The starting design was a 73-residue minibinder that lay with its first two helices against a WbuC cupin domain protein, a cupin fold metalloprotein from Lentisphaerota.

Target: MKIIDHEKLEELGALAVQAPRKRTHCNLHESLDAPIQRLCVTGEKETVFPPHRHRDKWELSVILKGRASVYIYHEDGSVKESFEMIPGGEALSAIEIPEGIWHNYVFRESGTTLLEVKKGPFTPIAPEDTAPFAGVKPA

Starting design: MTLKEKYQESLYKLLGKLMVEAGLDQDKAEEANEQLNERIVAEGEPESPEEAARISDKLAAEMKKMVAKLKKQ

Predicted starting complex, target first:
């Protein structure tokens, strides 16, 4: 049994502040080859999530703590849509991103945590599937 | 698929196997992906199947060493 309670979320927040990349993960899946990847990612306002796409994977994100923006991009790097994510509020609690859709997240509060669920196993992302547009700004 | 796209696919399949065998966590798996991608970009477009094969073999060897190093961290 794996539990993500308030104490765990506070622990992840403390770890993220100390991490060189200002983010940390908590894996709920048993290994990188699990058929369904389930993990928490916790970060800071300065944490960088470059825009990317998964050509053959949906991605479900559920906000557990804090506040985030999610951005959906056109192929040319311009913003197509954006949403605010806040736990249990009037903003989105969750979003499922279809295969092939360019997206990223911007954390708006210290210690923001997303629970991510996506098709497994872990598969590397190619260079052309990560922020390849010239002049791409962080969202 | 281009020559580059073909060896990228092969390298990513190999990387996936190596990372599972090494028991890497998510952060190390993402780091391995980023390091391999930097190497792929640095090699540029192969001009022949023979060049693509040489690049593929070289990057596969580098990737094995990289995963072993990350496992020890």
């Amino acid at each position: 049994m794996k539990i993500i309670d308030h104490e765990k979320l506070e622990e992840l927040g403390a770890l993220a502040v100390q991490a060189p990349r200002k983010r940390t993960h908590c894996n709920l899946h048993e290994s990188l080859d699990a058929p369904i990847q389930r993990l928490c990612v916790t970060g800071e306002k300065e944490t960088v999530f470059p825009p990317h796409r998964h050509r053959d994977k949906w991605e479900l994100s559920v906000i557990l703590k804090g506040r985030a923006s999610v951005y959906i991009y056109h192929e040319d790097g311009s913003v197509k849509e954006s949403f605010e994510m806040i736990p249990g509020g009037e903003a989105l609690s969750a979003i499922e991103i279809p295969e092939g859709i360019w997206h990223n997240y911007v954390f708006r509060e210290s210690g923001t945590t997303l629970l991510e669920v996506k098709k497994g196993p872990f598969t590397p992302i190619a260079p052309e599937d990560t922020a390849p547009f010239a002049g791409v700004k962080p969202a | 698929m281009t020559l580059k796209e073909k060896y990228q696919e092969s390298l990513y399949k190999l990387l996936g196997k190596l990372m599972v065998e090494a028991g890497l966590d998510q952060d190390k798996a993402e780091e391995a992906n980023e390091q391999l991608n930097e190497r792929i970009v640095a090699e540029g477009e192969p001009e022949s199947p023979e060049e693509a094969a040489r690049i593929s073999d070289k990057l596969a060897a580098e990737m094995k060493k990289m995963v072993a190093k990350l496992k020890k961290q």

On helix 1, the binder's Y12, L15 and M19 rested on the target loop running from F122 to E128. On helix 2, N33 and N37 hydrogen-bonded to the backbone of target I125, Q26 lay against target H25, L39 and F122, and E30 and E34 paired with target R23 and R21. All structures and effects on binding here were computed, not measured. Each design was made from the reference, the best design up to that point.

The Y12K/N33Q variant was predicted to bind less avidly than the reference. Y12 had covered target P124 and A126, and N33 had bonded to the I125 backbone. The variant could not be placed reliably, so its contacts offered no explanation.

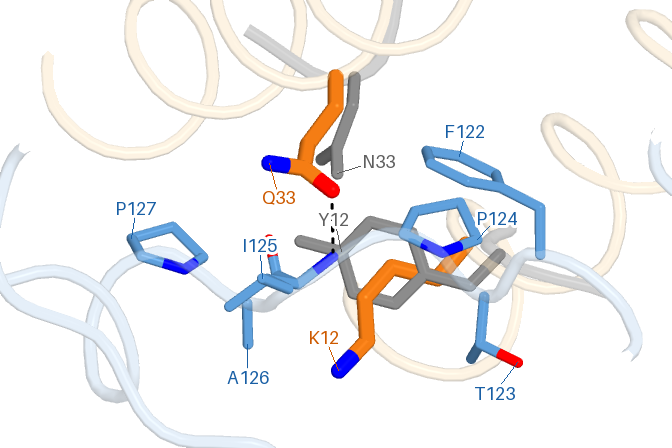
Y12K/N33Q near target P124, I125 and A126, with old side chains gray, new ones orange and target residues blue. These views use one predicted model apiece and draw its polar contacts as dashes; some don't hold up in repeat predictions, and the text doesn't count them.

Against the reference, N33Q/V41Q lost on predicted binding. V41 had given target P127 a nonpolar partner, but the binding position again became uncertain, and neither replacement could be singled out.

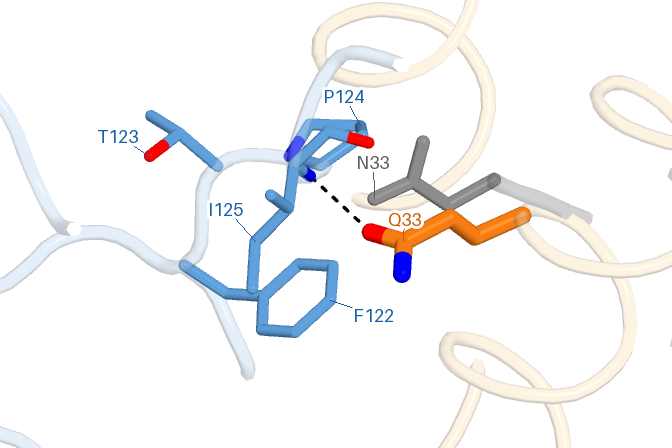
N33Q beside target F122 to I125.

Q26Y brought a predicted gain in complex formation and became the reference. Tyrosine kept the glutamine's contacts with target H25, L39 and F122, reached target H29 and Q37, and hydrogen-bonded to K118. Its ring probably filled this partly hydrophobic site better while still offering a polar tip.

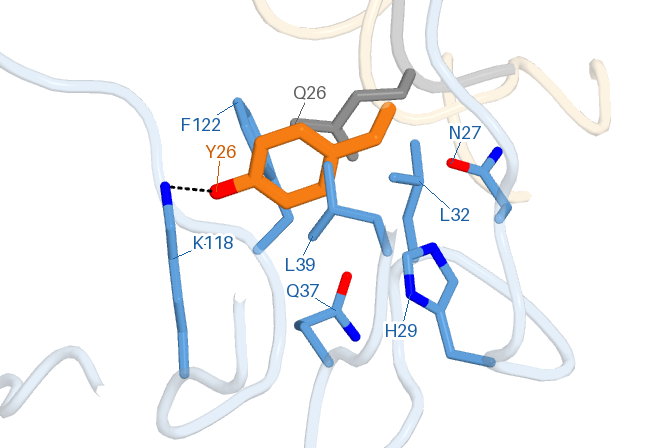
Q26Y among target H29, Q37, L39, K118 and F122.

With Y26M, the target was expected to be held far more weakly. Methionine touched target H25, L32, L39 and F122 but lost H29, Q37 and the bond to K118. A flexible, greasy chain seemed a poor substitute for the ring and hydroxyl.

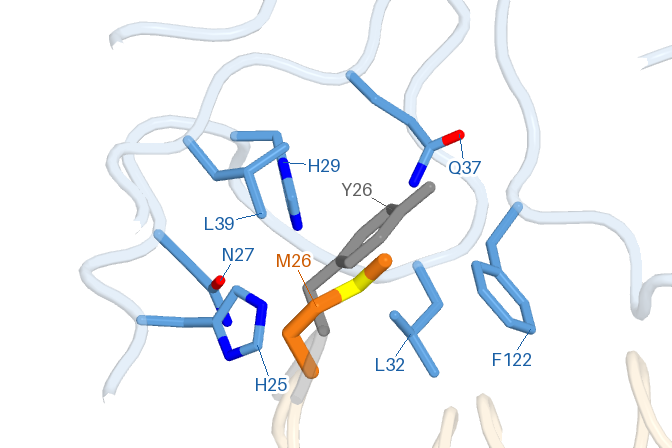
Y26M near target H25, L32, L39 and F122.

With Y26V in place, modelled binding was weaker than for the reference. The short valine reached only target N27 and L39 and, like methionine, made no bond to K118. The contacts did not explain why it cost less than methionine. Y26 stayed.

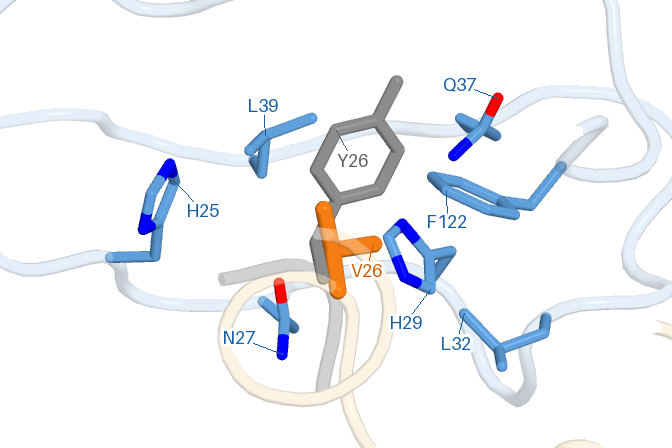
Y26V near target N27 and L39.

From the modelling, K4R/E5Q likely enhanced binding, and both replacements were kept. Neither old residue had a steady contact in the reference, whereas R4 formed a salt bridge with target E128 and Q5 grazed it. The new ion pair and the removal of a nearby negative charge could both have helped.

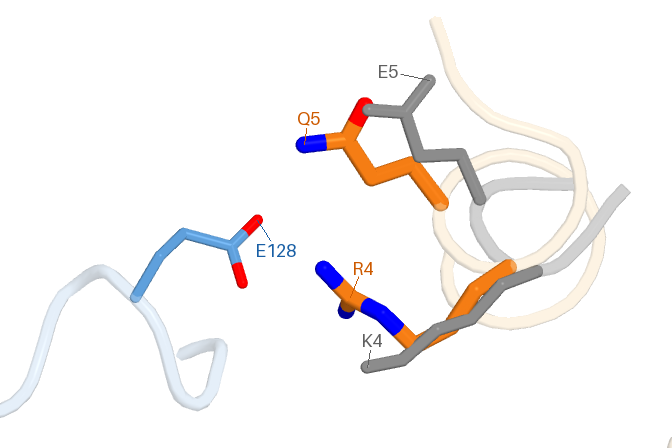
K4R/E5Q beside target E128.

The V20W/D25F variant was predicted to bind far less avidly. V20 had sat against target L32 and D33, but tryptophan only brushed D33. F25 leaned on target N27, which the aspartate had hardly reached. Two large rings may have been too bulky here, though their effects were not separated.

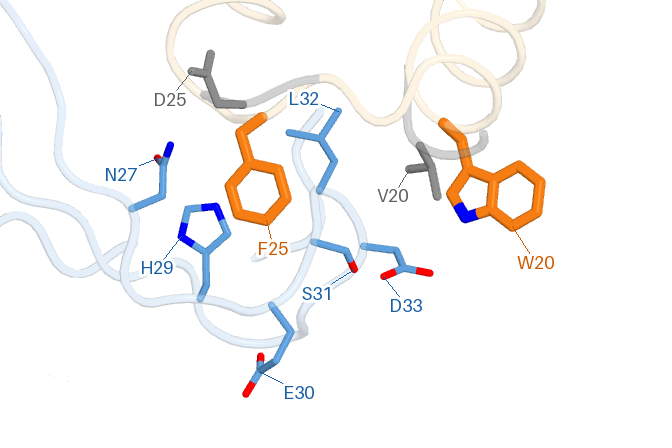
V20W/D25F near target N27, L32 and D33.

Against the reference, N33Q/M63S was a predicted loss. Q33 kept the bond to the target's I125 backbone and the contact with P124, but no longer packed against I125. Binder position 63, on helix 3, had no lasting contact in either form, though an effect on the fold remained possible.

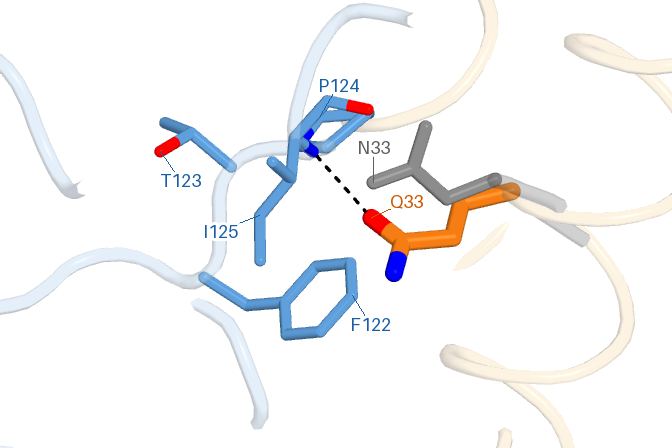
N33Q next to target P124 and I125.

The computed consequence of R4Y/E31K was a large loss in binding. Tyrosine gave up the salt bridge to target E128 and found no other partner. Binder position 31 only skimmed target R21 either way, but lysine put a positive charge near that arginine. Both changes plausibly worsened the charge match.

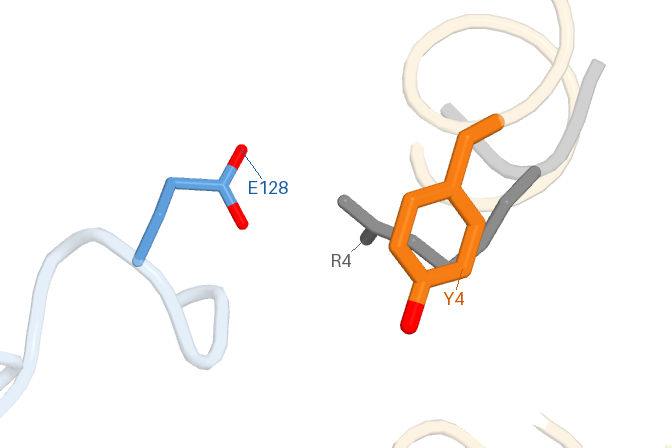
R4Y and target E128.

With M19V/E31T, the target was expected to be held about equally tightly, and the pair was not adopted. Valine met target L32 and F122 as methionine had, and T31 hydrogen-bonded to R21, which the glutamate had only skimmed. Position 19 appeared to tolerate a smaller side chain.

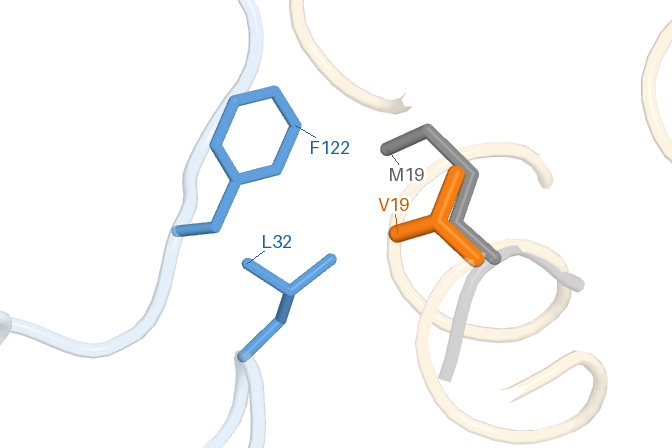
M19V near target L32 and F122.

With N33E in place, predicted binding was weaker. Glutamate still lay against target P124 and I125 but lost the backbone hydrogen bond. Unlike asparagine, it is longer, charged and has no side-chain donor, any of which may have suited this spot poorly.

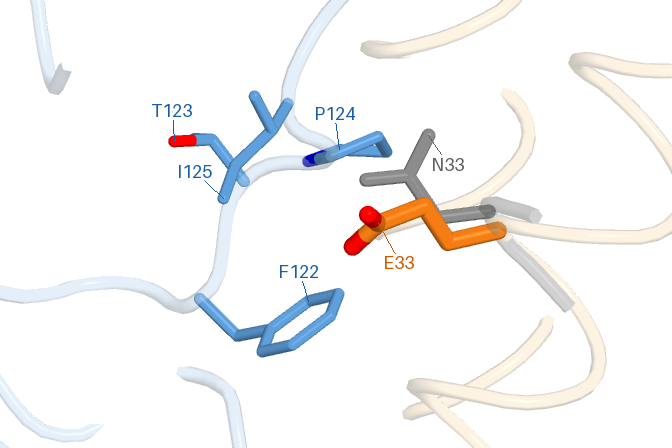
N33E beside target P124 and I125.

Y12L/M19A enhanced computed binding, and it became the reference. Leucine added target I125 to the tyrosine's contacts with P124 and A126, while alanine lost F122 and only grazed L32. Elsewhere, binder Q8, L15 and N37 gained contacts with target P127, P124 and F133, respectively. The smaller pair may have let the helices settle closer to the loop.

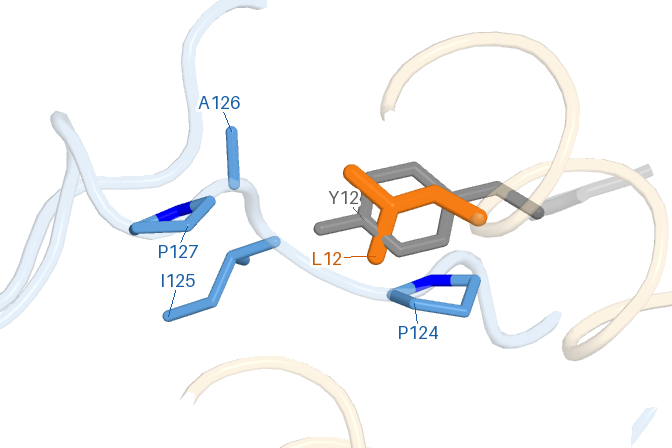
Y12L against target P124 to P127.

The L24M/N37T variant was predicted to bind less avidly than the reference. Binder loop position 24 made only glancing contact with target L32 in both forms. T37 kept target P127 but lost F133 and the bond to the I125 backbone, which made it the more probable cause.

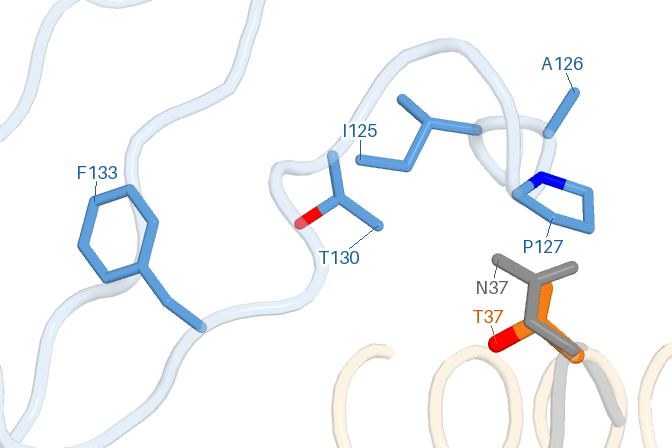
N37T near target I125, P127 and F133.

Against the reference, L12A/N37L lost heavily on modelled binding. Alanine retained only target P124, giving up I125 and A126. L37 packed against target A126, P127 and F133 but could not form the asparagine's backbone bond. The target's I125 thus lost two partners at once, which may account for the size of the drop.

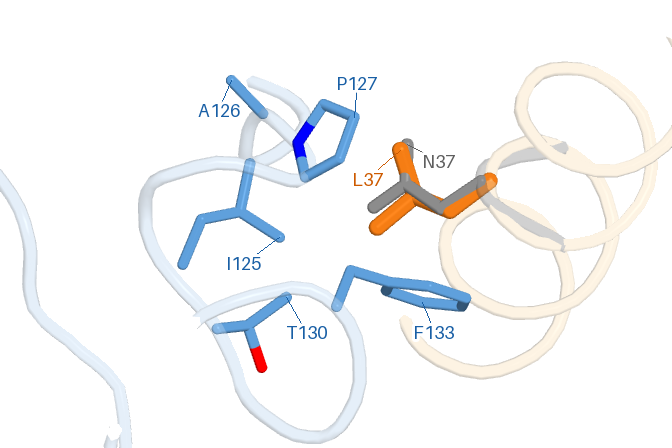
N37L near target I125, A126, P127 and F133.

N33Q on its own meant a predicted loss in complex formation. Glutamine kept the backbone bond and the contact with target P124, and even added packing against I125, so the contacts did not explain the result. As with glutamate, the extra methylene may have fitted less comfortably.

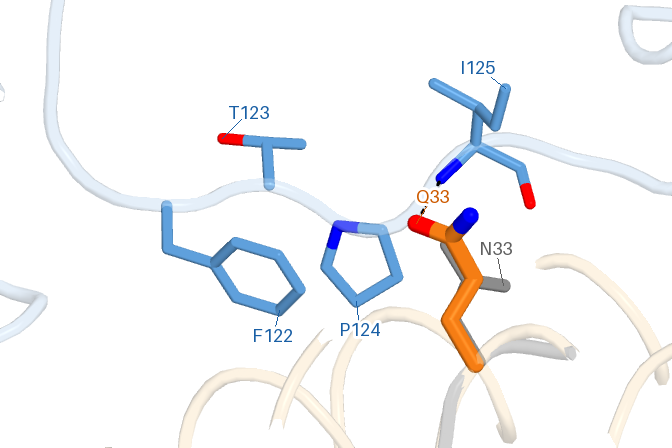
N33Q alongside target F122 to I125.

With A19I/N37Q, the target was expected to be held more weakly. Isoleucine reached target F122, where alanine had only grazed L32. The binder's Q37 hydrogen-bonded to the backbone of target I125 and A126 and to T130, but lost F133. Binder Y26 also slipped away from target H29 and Q37, so the added bonds may have come at the cost of fit elsewhere.

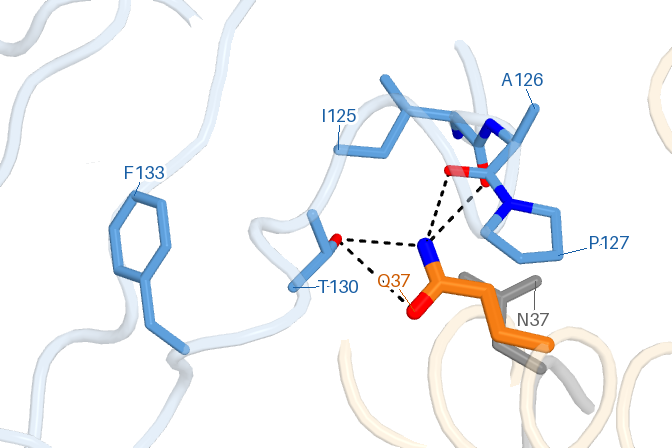
N37Q near target I125, A126, T130 and F133.

With E38D/V41A in place, modelled binding was weaker. E38 had rested on target F133 and V41 on P127 and F133, and neither shorter residue kept a steady contact. Binder N37 lost F133 as well, suggesting that this end of helix 2 needed side chains with enough reach.

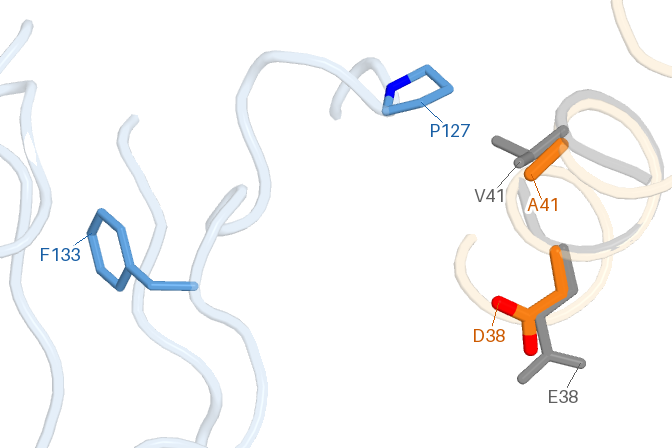
E38D/V41A near target P127 and F133.

The best design overall carried K4R/E5Q/Y12L/M19A/Q26Y. It was predicted to bind far better than the starting design, and its interface was modelled with confidence.

Final design: MTLRQKYQESLLKLLGKLAVEAGLDYDKAEEANEQLNERIVAEGEPESPEEAARISDKLAAEMKKMVAKLKKQ

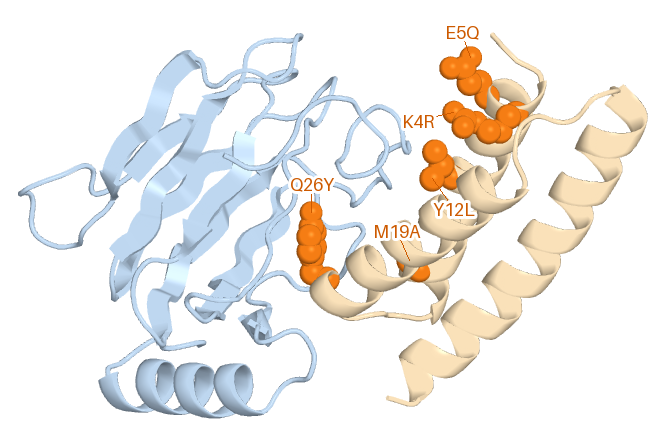
The final complex, with the target pale blue, the binder pale orange and side chains that differ from the start as orange spheres.

Taken together, the predictions favored tyrosine at binder position 26, with its ring among target H29, L32, Q37, L39 and F122 and its hydroxyl bonded to K118. Glutamine, methionine and valine all did worse there. Along the target loop, they favored asparagine at binder positions 33 and 37, each bonded to the I125 backbone. Longer side chains at 33 lost even when that bond survived, and every alternative at 37 lost, although always alongside another replacement.

The remaining evidence came from paired replacements. It favored leucine at binder position 12 over target P124 to A126, room for a small residue at 19, valine at 20, and E38 and V41 to reach target F133. For charge, it favored R4 with a neutral Q5 near target E128, while the final design's D27, E31 and E34 faced target R21. The changes to avoid, on these predictions, were large rings at binder positions 20 and 25 together, shortening L12, E38 and V41 where they covered the target loop, and trading away R4 while placing a positive charge near target R21.